The target is a sensor histidine kinase from Euryarchaeota, possibly just one domain of it.

Target sequence: MATIDFADYTRNLLDFLSKSYFMESKSIKLNSKIGNVYLGMDTAMPLGMIINELVSNSLKHGFQNAVEGNVNVTLELNGNEFTLEVSDDGIGFPENVDFRKTTSLGLQLVTTLVDQINGTIELERTRGTSFKIHFKELKCKVKV

Starting binder: MSERLARSYRKLIIKVAKRFGEDMARRVLDFYLSFVKYADNAKEMLKELKEIYEEAIEEVKKQQ

A model of the two together, with the target as the first chain:
Amino acid sequence: MATIDFADYTRNLLDFLSKSYFMESKSIKLNSKIGNVYLGMDTAMPLGMIINELVSNSLKHGFQNAVEGNVNVTLELNGNEFTLEVSDDGIGFPENVDFRKTTSLGLQLVTTLVDQINGTIELERTRGTSFKIHFKELKCKVKV
Amino acid sequence: MSERLARSYRKLIIKVAKRFGEDMARRVLDFYLSFVKYADNAKEMLKELKEIYEEAIEEVKKQQ
């Protein structure tokens, strides 16, 4: 109890989202690349919801005129800092919109969830939309 | 459910309900319930999430 196989969890989540957002005339693939990462529930639950909202956003808005595309979810650990990336190769996030102040309630919820895990979030627009979230697993800090 | 998880979850529900309304706070609850079911956790944690949610929503309503 207490730790979650996050690669397995994410695969199940993406499978569910693929079925929920099935578009008959489009082939949008949801891909994950997450190593052998185990997270406590304090981190895994908000992180899972962040993935849910960001992938849903890509599926709702990223491929309006496309018949094919990709949404990629990656999680890497460097030292004791994780980087979650949720990216798509769709039409890109609008240039004149600050995602932190958008009217999209899902994206506003994402920033709240990132704060919950004491993380940071940034957006890149170079070839579609890429959100990068940096965080450390929420653990009790041992002080000297 | 750990005390740290319970406190952070309660704060999240209150913050979301105040900022985005009860419908969005319900989405957080529903997602967290589905996560607990995936993790094959005991019925007790499902009950705790619901109880904390109801208390948090009542607190928000009293402040409005």

All structures and binding effects here are predicted by computer, not measured in a lab.

## Candidate 1: V28A and M45L

In the starting binder, our parent sequence, Val28 (helix 2) rests against the target's Met49 and Leu109, and Met45 (helix 3) against its Met41. Are V28A and M45L together deleterious to binding?

Prediction: Yes, so the parent stays. Leu45 still meets Met41, but Ala28 reaches only Met49, and the binder's Met24 loses the target's Leu105. Thinner hydrophobic packing may be responsible, though neither swap is tested alone.

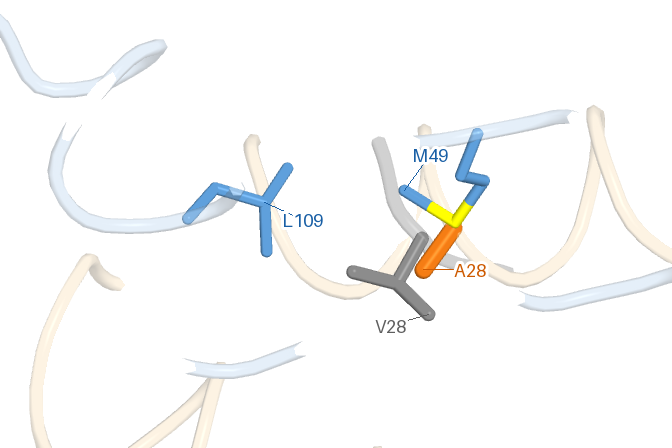
V28A beside the target's Met49 and Leu109, with the old side chain gray, the new one orange and target residues blue. Each close-up shows one of several predicted models, with close polar atoms joined by dashes; the discussion ignores those that don't recur across predictions.

## Candidate 2: K15R

The binder's Lys15, in helix 1, lies against the target's Thr112. What is the expected effect of K15R?

Prediction: Essentially none, and it isn't kept. Arginine only grazes the target's Thr112, Asp115 and Gln116. Either long, positive side chain seems acceptable.

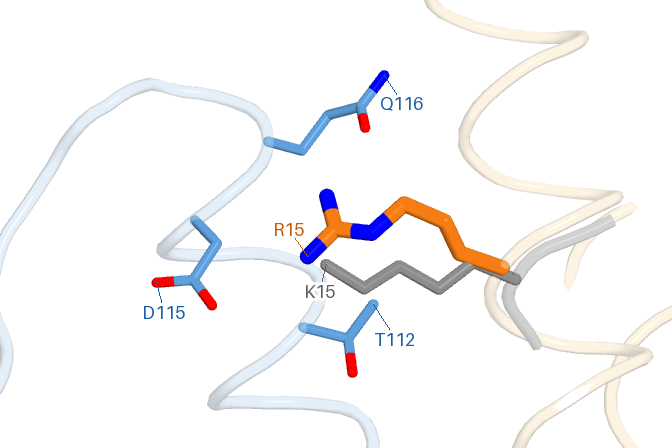
K15R with the target's Thr112, Asp115 and Gln116.

## Candidate 3: L12E

Leu12, in the binder's first helix, sits against the target's Leu113 and Gln116. Where does L12E land relative to the parent sequence?

Prediction: Below it. Glutamate touches the same residues, but the binder's Tyr38 loses its hydrogen bonds to the target. A charge next to greasy Leu113 probably gives up water without adequate compensation.

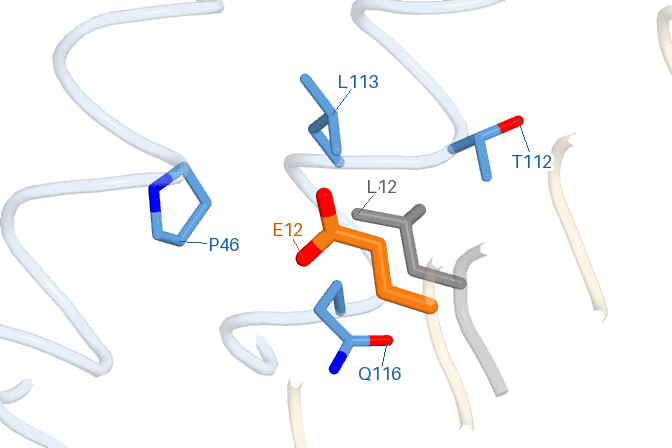
L12E with the target's Pro46, Thr112, Leu113 and Gln116.

## Candidate 4: R4H

Early in helix 1, the binder's Arg4 forms a salt bridge with the target's Asp42 and a hydrogen bond to its Leu138 backbone. Would R4H bind more weakly or more strongly?

Prediction: Probably neither, so the parent stands. Histidine hydrogen-bonds to Asp42 and touches the target's Cys140, suggesting the salt bridge is dispensable.

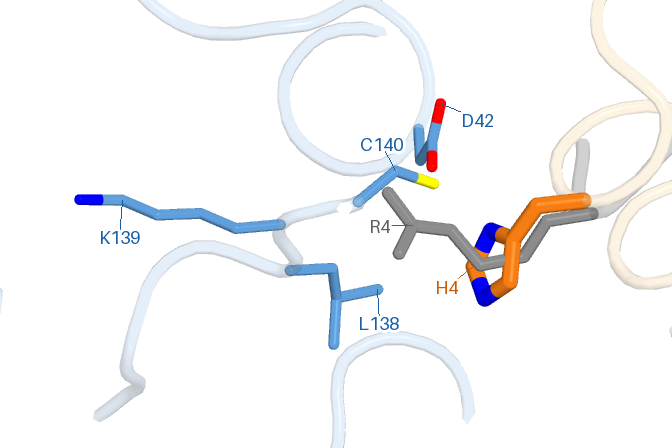
R4H with the target's Asp42, Leu138, Lys139 and Cys140.

## Candidate 5: L5M and V28A

The binder's Leu5 (helix 1) contacts the target's Met41, Asp42 and Met45, while Val28 meets Met49 and Leu109. Do L5M and V28A damage binding?

Prediction: They do, badly. Met5 keeps leucine's partners, but Ala28 again misses Leu109, and the binder's Tyr38 loses its hydrogen bonds. The shorter residue at 28 is a suspect, though methionine may contribute.

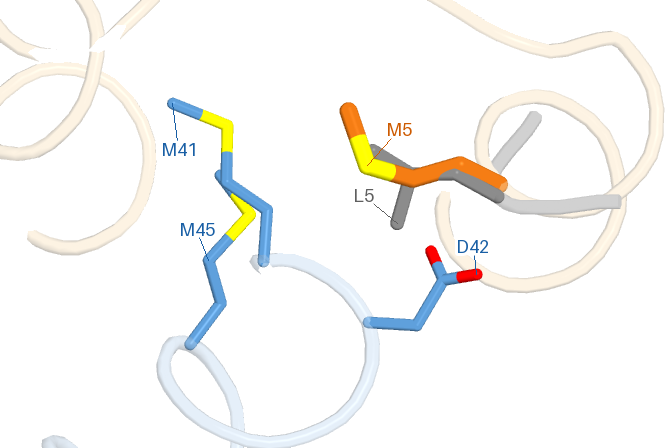
L5M with the target's Met41, Asp42 and Met45.

## Candidate 6: S2R and Y32I

The binder's Ser2, in the opening loop, has no lasting target contact, while Tyr32 (helix 2) covers the target's Met45 and Pro46. Are S2R and Y32I deleterious?

Prediction: Yes, severely. Arg2 merely brushes the target's Met1, Ile32 holds only Met45, and the binder's Ser8 and Leu12 lose the target's Gln116. Removing the broad ring may unsettle the fit, but the swaps' effects can't be separated.

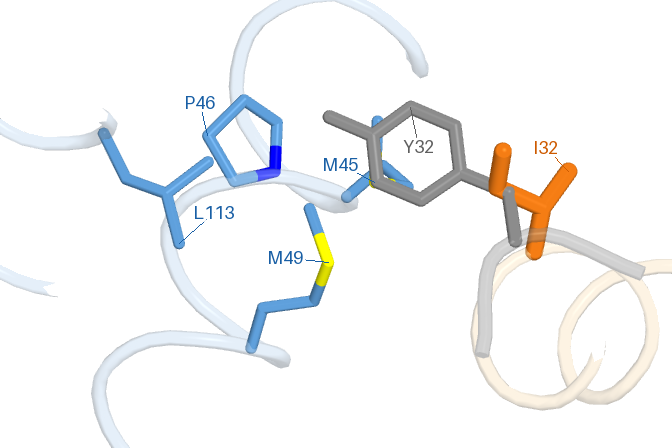
Y32I with the target's Met45, Pro46, Met49 and Leu113.

## Candidate 7: Y32R

Here only the binder's Tyr32, partner to the target's Met45 and Pro46, changes. What should we expect from Y32R?

Prediction: Diminished binding. Arginine leaves both partners for the target's Met41, and the binder's Leu5 loses contacts too. This nonpolar patch likely suits an aromatic ring better than a flexible, charged chain.

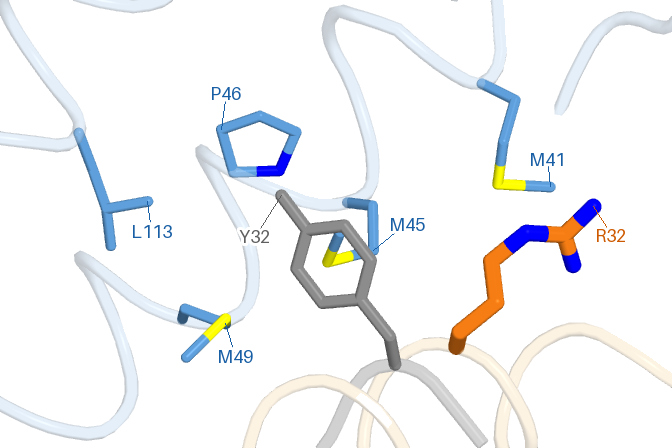
Y32R with the target's Met41, Met45, Pro46, Met49 and Leu113.

## Candidate 8: R4H and F20L

The binder's Arg4 pairs with the target's Asp42, and Phe20 (helix 1) leans on its Gln108. Where does R4H plus F20L land against the parent sequence?

Prediction: Above it, making this the new parent. His4 hydrogen-bonds to Asp42. Leu20 meets the target's Leu105, Gln108 and Leu109, and the binder's Val16 now reaches Leu109 too. Since R4H alone was neutral, F20L probably supplies the gain, perhaps by nesting among the leucines better than a rigid ring can.

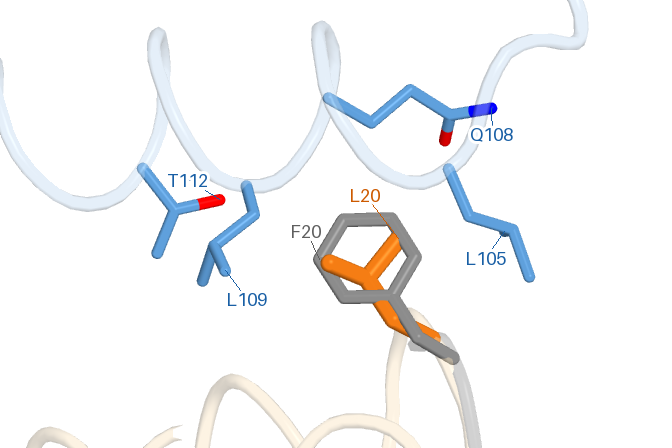
F20L with the target's Leu105, Gln108, Leu109 and Thr112.

## Candidate 9: Y38D

From a binder loop, Tyr38 hydrogen-bonds to the target's Asp8 and Tyr9 backbone, and touches Tyr9 and Asn12. Would Y38D bind more weakly or more strongly?

Prediction: More strongly, most likely, and Y38D joins the parent. Aspartate makes no persistent target contact, so the contacts don't explain the gain.

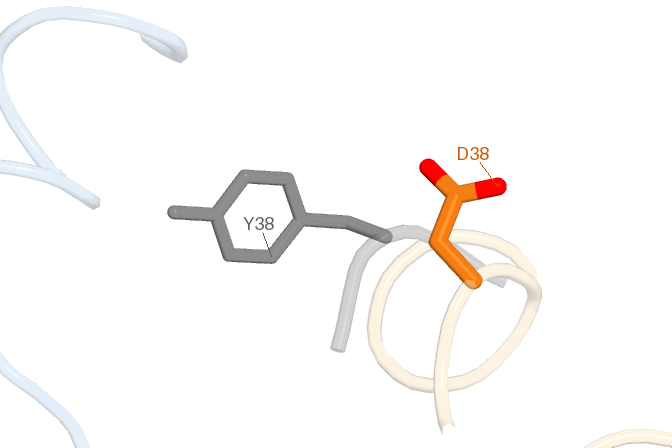
Y38D, with the old binder laid onto the new pose and no target residue close enough to draw.

## Candidate 10: L5V

The binder's Leu5 spans the target's Met41, Asp42 and Met45. Does L5V damage binding?

Prediction: No, binding holds steady, and the parent is unchanged. Valine loses Met45 but keeps the other partners, which apparently suffices.

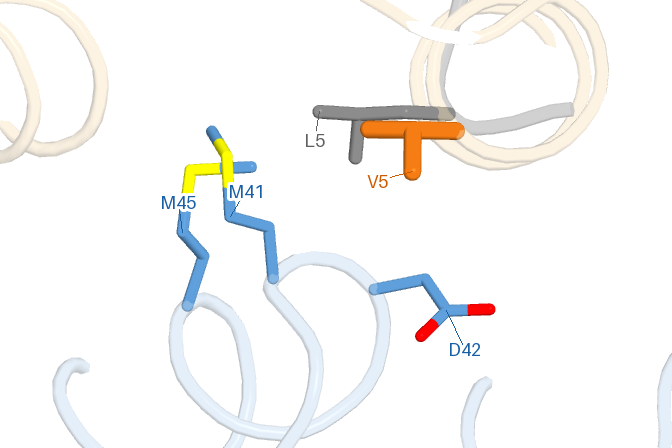
L5V with the target's Met41, Asp42 and Met45.

## Candidate 11: E3V

The binder's Glu3, at the start of helix 1, has no regular partner on the target. Is E3V deleterious?

Prediction: No, it is neutral and isn't kept. Valine finds no partner either, so its greasiness presumably goes unused.

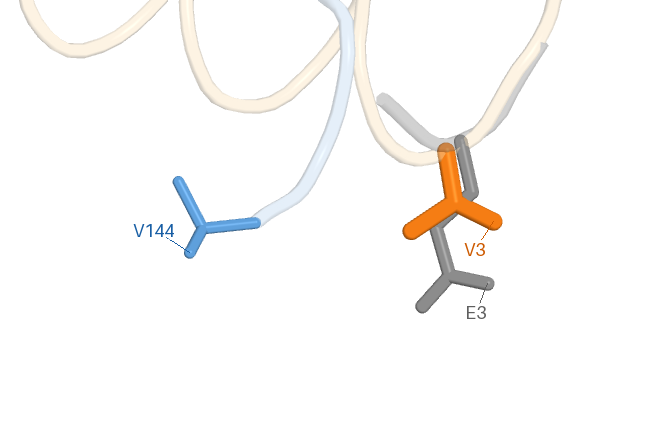
E3V with the target's Val144.

## Candidate 12: F31H

In helix 2, the binder's Phe31 lies over the target's Gly48, Met49 and Asn52. What is the expected effect of F31H?

Prediction: Weaker binding. Histidine adds hydrogen bonds to the backbone of the target's Met45 and Met49, but loses Asn52. Glycine's lack of a side chain leaves a flat surface that a larger, nonpolar ring probably covers better.

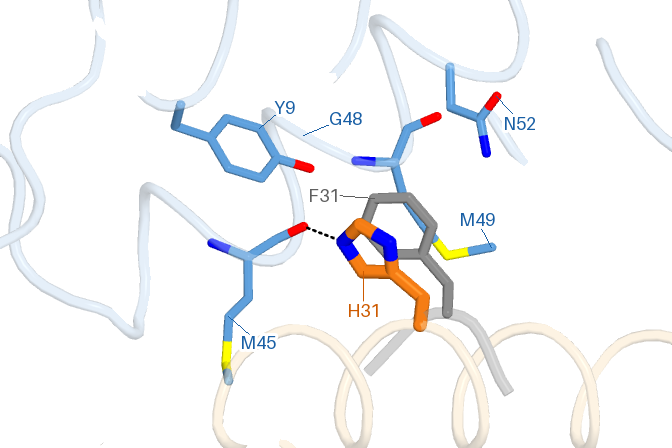
F31H with the target's Tyr9, Met45, Gly48, Met49 and Asn52.

## Candidate 13: H4E and A39S

The binder's His4 hydrogen-bonds to the target's Asp42, while loop residue Ala39 has no lasting contact. Where do H4E and A39S land?

Prediction: On par with the parent, which stays. Glu4 drops Asp42 and skims the target's Lys139, and Ser39 remains unengaged. Position 4 looks tolerant even of a negative charge.

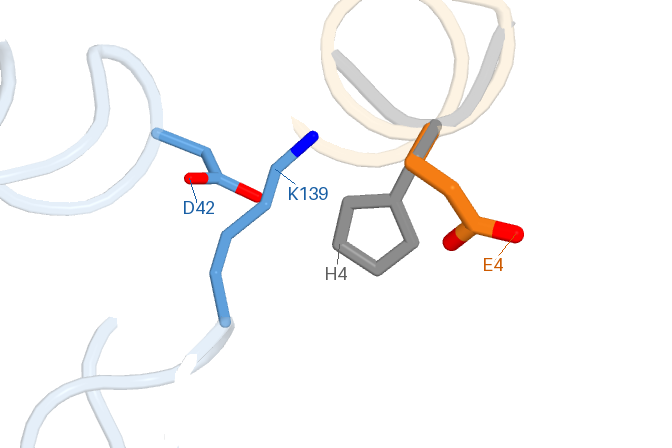
H4E with the target's Asp42 and Lys139.

## Candidate 14: R27M and M45R

The binder's Arg27 (helix 2) forms a salt bridge with the target's Glu53, though close to its like-charged Lys60. The binder's Met45 touches the target's Met41. Would R27M with M45R bind more weakly or more strongly?

Prediction: Much more weakly. Met27 only grazes the target's Met49 and Glu53, and Arg45 has no steady partner. The lost salt bridge, the lost hydrophobic contact or both could be responsible.

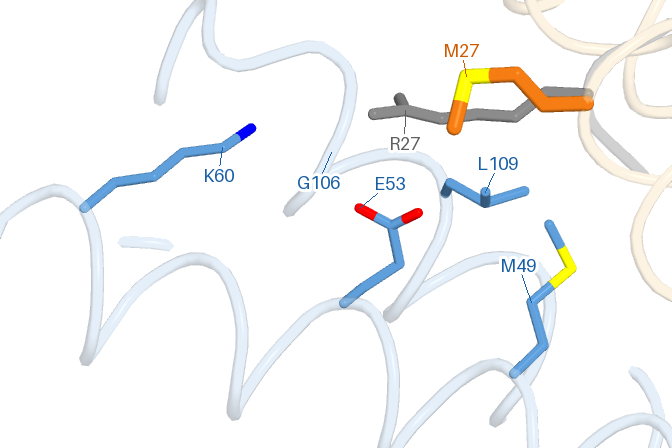
R27M with the target's Met49, Glu53, Lys60, Gly106 and Leu109.

## Candidate 15: K50R

Lys50, in the binder's third helix, makes no regular target contact. Does K50R damage binding?

Prediction: No, binding is stable, and the parent remains. Arginine keeps the charge and also stays off the interface, so little change makes sense.

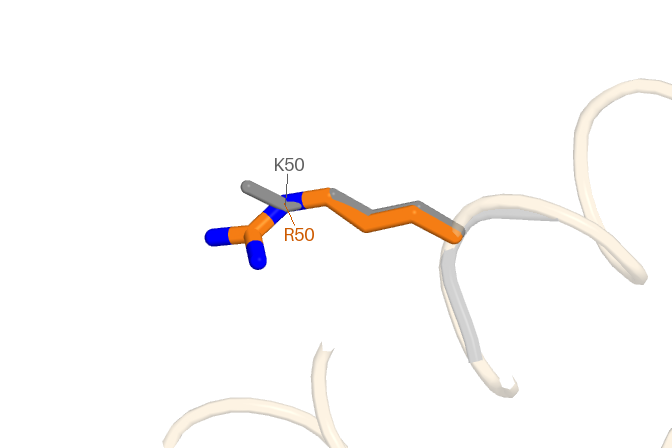
K50R, with no target residue close enough to draw.

## Candidate 16: E3K

Back at the binder's unengaged Glu3, is the charge reversal E3K deleterious?

Prediction: No, it is neutral and isn't adopted. Like valine, lysine forms no lasting contact, suggesting that charge matters little here.

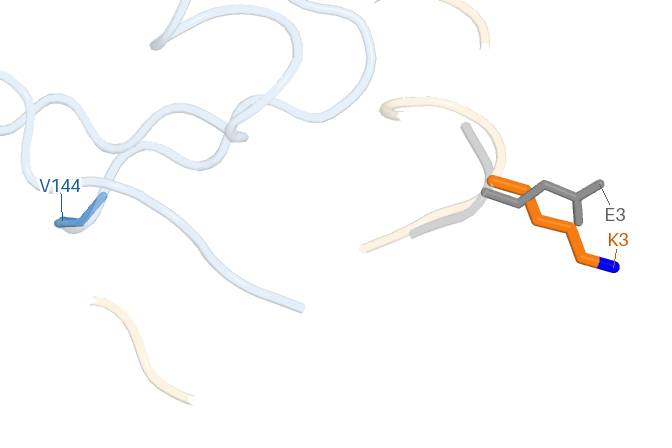
E3K with the target's Val144.

## Candidate 17: M24V

The binder's Met24, in helix 2, rests on the target's Leu105 and Leu109. What is the expected effect of M24V?

Prediction: No real change, so methionine stays. Valine reaches both leucines, so a compact hydrophobic residue seems sufficient.

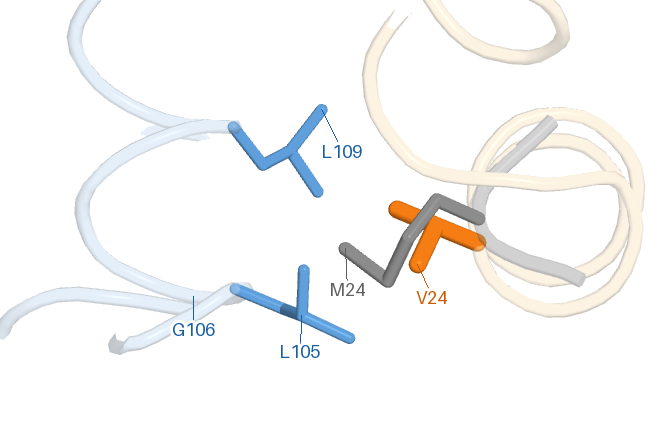
M24V with the target's Leu105, Gly106 and Leu109.

## Candidate 18: R19I and V28S

The binder's Arg19 (helix 1) hydrogen-bonds to the target's Thr112 and forms a salt bridge with Asp115. Val28 meets the target's Met49 and Leu109. Where do R19I and V28S land?

Prediction: Far below the parent. Ile19 disengages, and Ser28 retains only Met49. Every candidate that shrinks Val28 fares worse, but always alongside another swap, and here losing arginine's polar contacts could matter just as much.

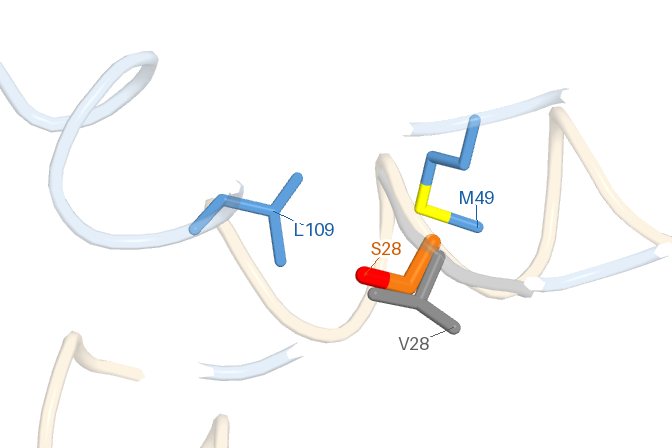
V28S with the target's Met49 and Leu109.

## Candidate 19: A39M

The binder's Ala39, in the loop after helix 2, has no steady hold on the target. Would A39M bind more weakly or more strongly?

Prediction: More strongly, most likely, and it is kept. Methionine reaches the target's Met41, which neither alanine nor serine did, probably extending the hydrophobic interface.

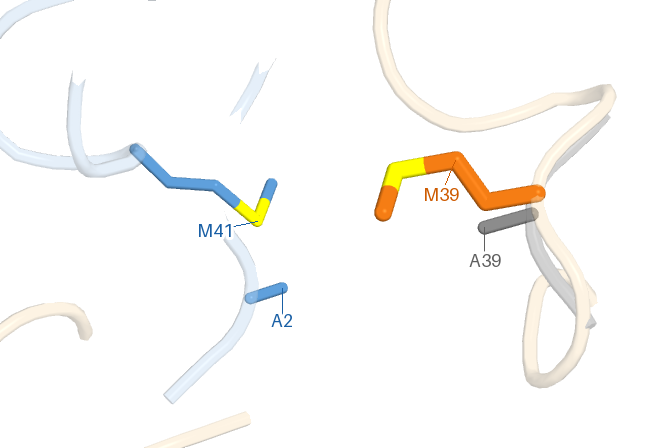
A39M with the target's Ala2 and Met41.

## What this target wants

The best design carries R4H, F20L, Y38D and A39M. It is predicted to bind far better than the starting binder, with a confidently modelled interface.

Final binder: MSEHLARSYRKLIIKVAKRLGEDMARRVLDFYLSFVKDMDNAKEMLKELKEIYEEAIEEVKKQQ

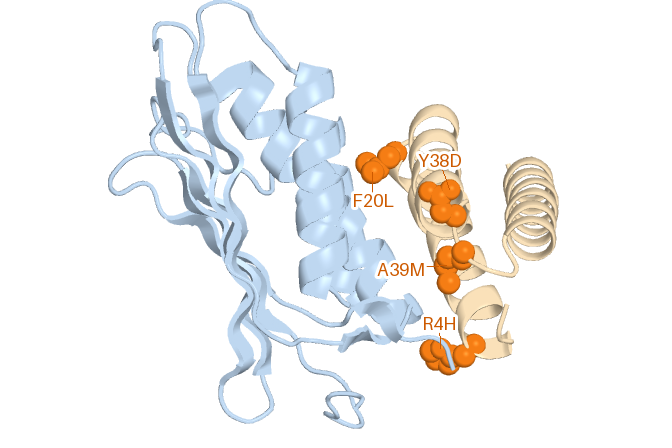
The final complex, with the target pale blue, the binder pale orange and side chains that differ from the start as orange spheres.

The predictions favor hydrophobic cover over two target patches. Along the target's Met41 to Met49, that means aromatic rings at binder positions 31 and 32, leucine or valine at 5, and methionine at 39. The binder's Phe35, never swapped, also lies here. Along the target's Leu105 to Leu113, it means leucines at 12 and 20, and methionine or valine at 24.

On evidence from paired swaps only, the predictions also favor keeping the binder's Val28 and Met45, along with Arg19 and Arg27 opposite the target's Asp115 and Glu53. Binder positions 3, 4, 15 and 50 tolerate the swaps tried, and aspartate is preferred to tyrosine at 38 for reasons the contacts don't reveal.

The changes to avoid, by these predictions, are a charge at binder position 12 or 32, a polar ring at 31, and probably a smaller side chain at 28.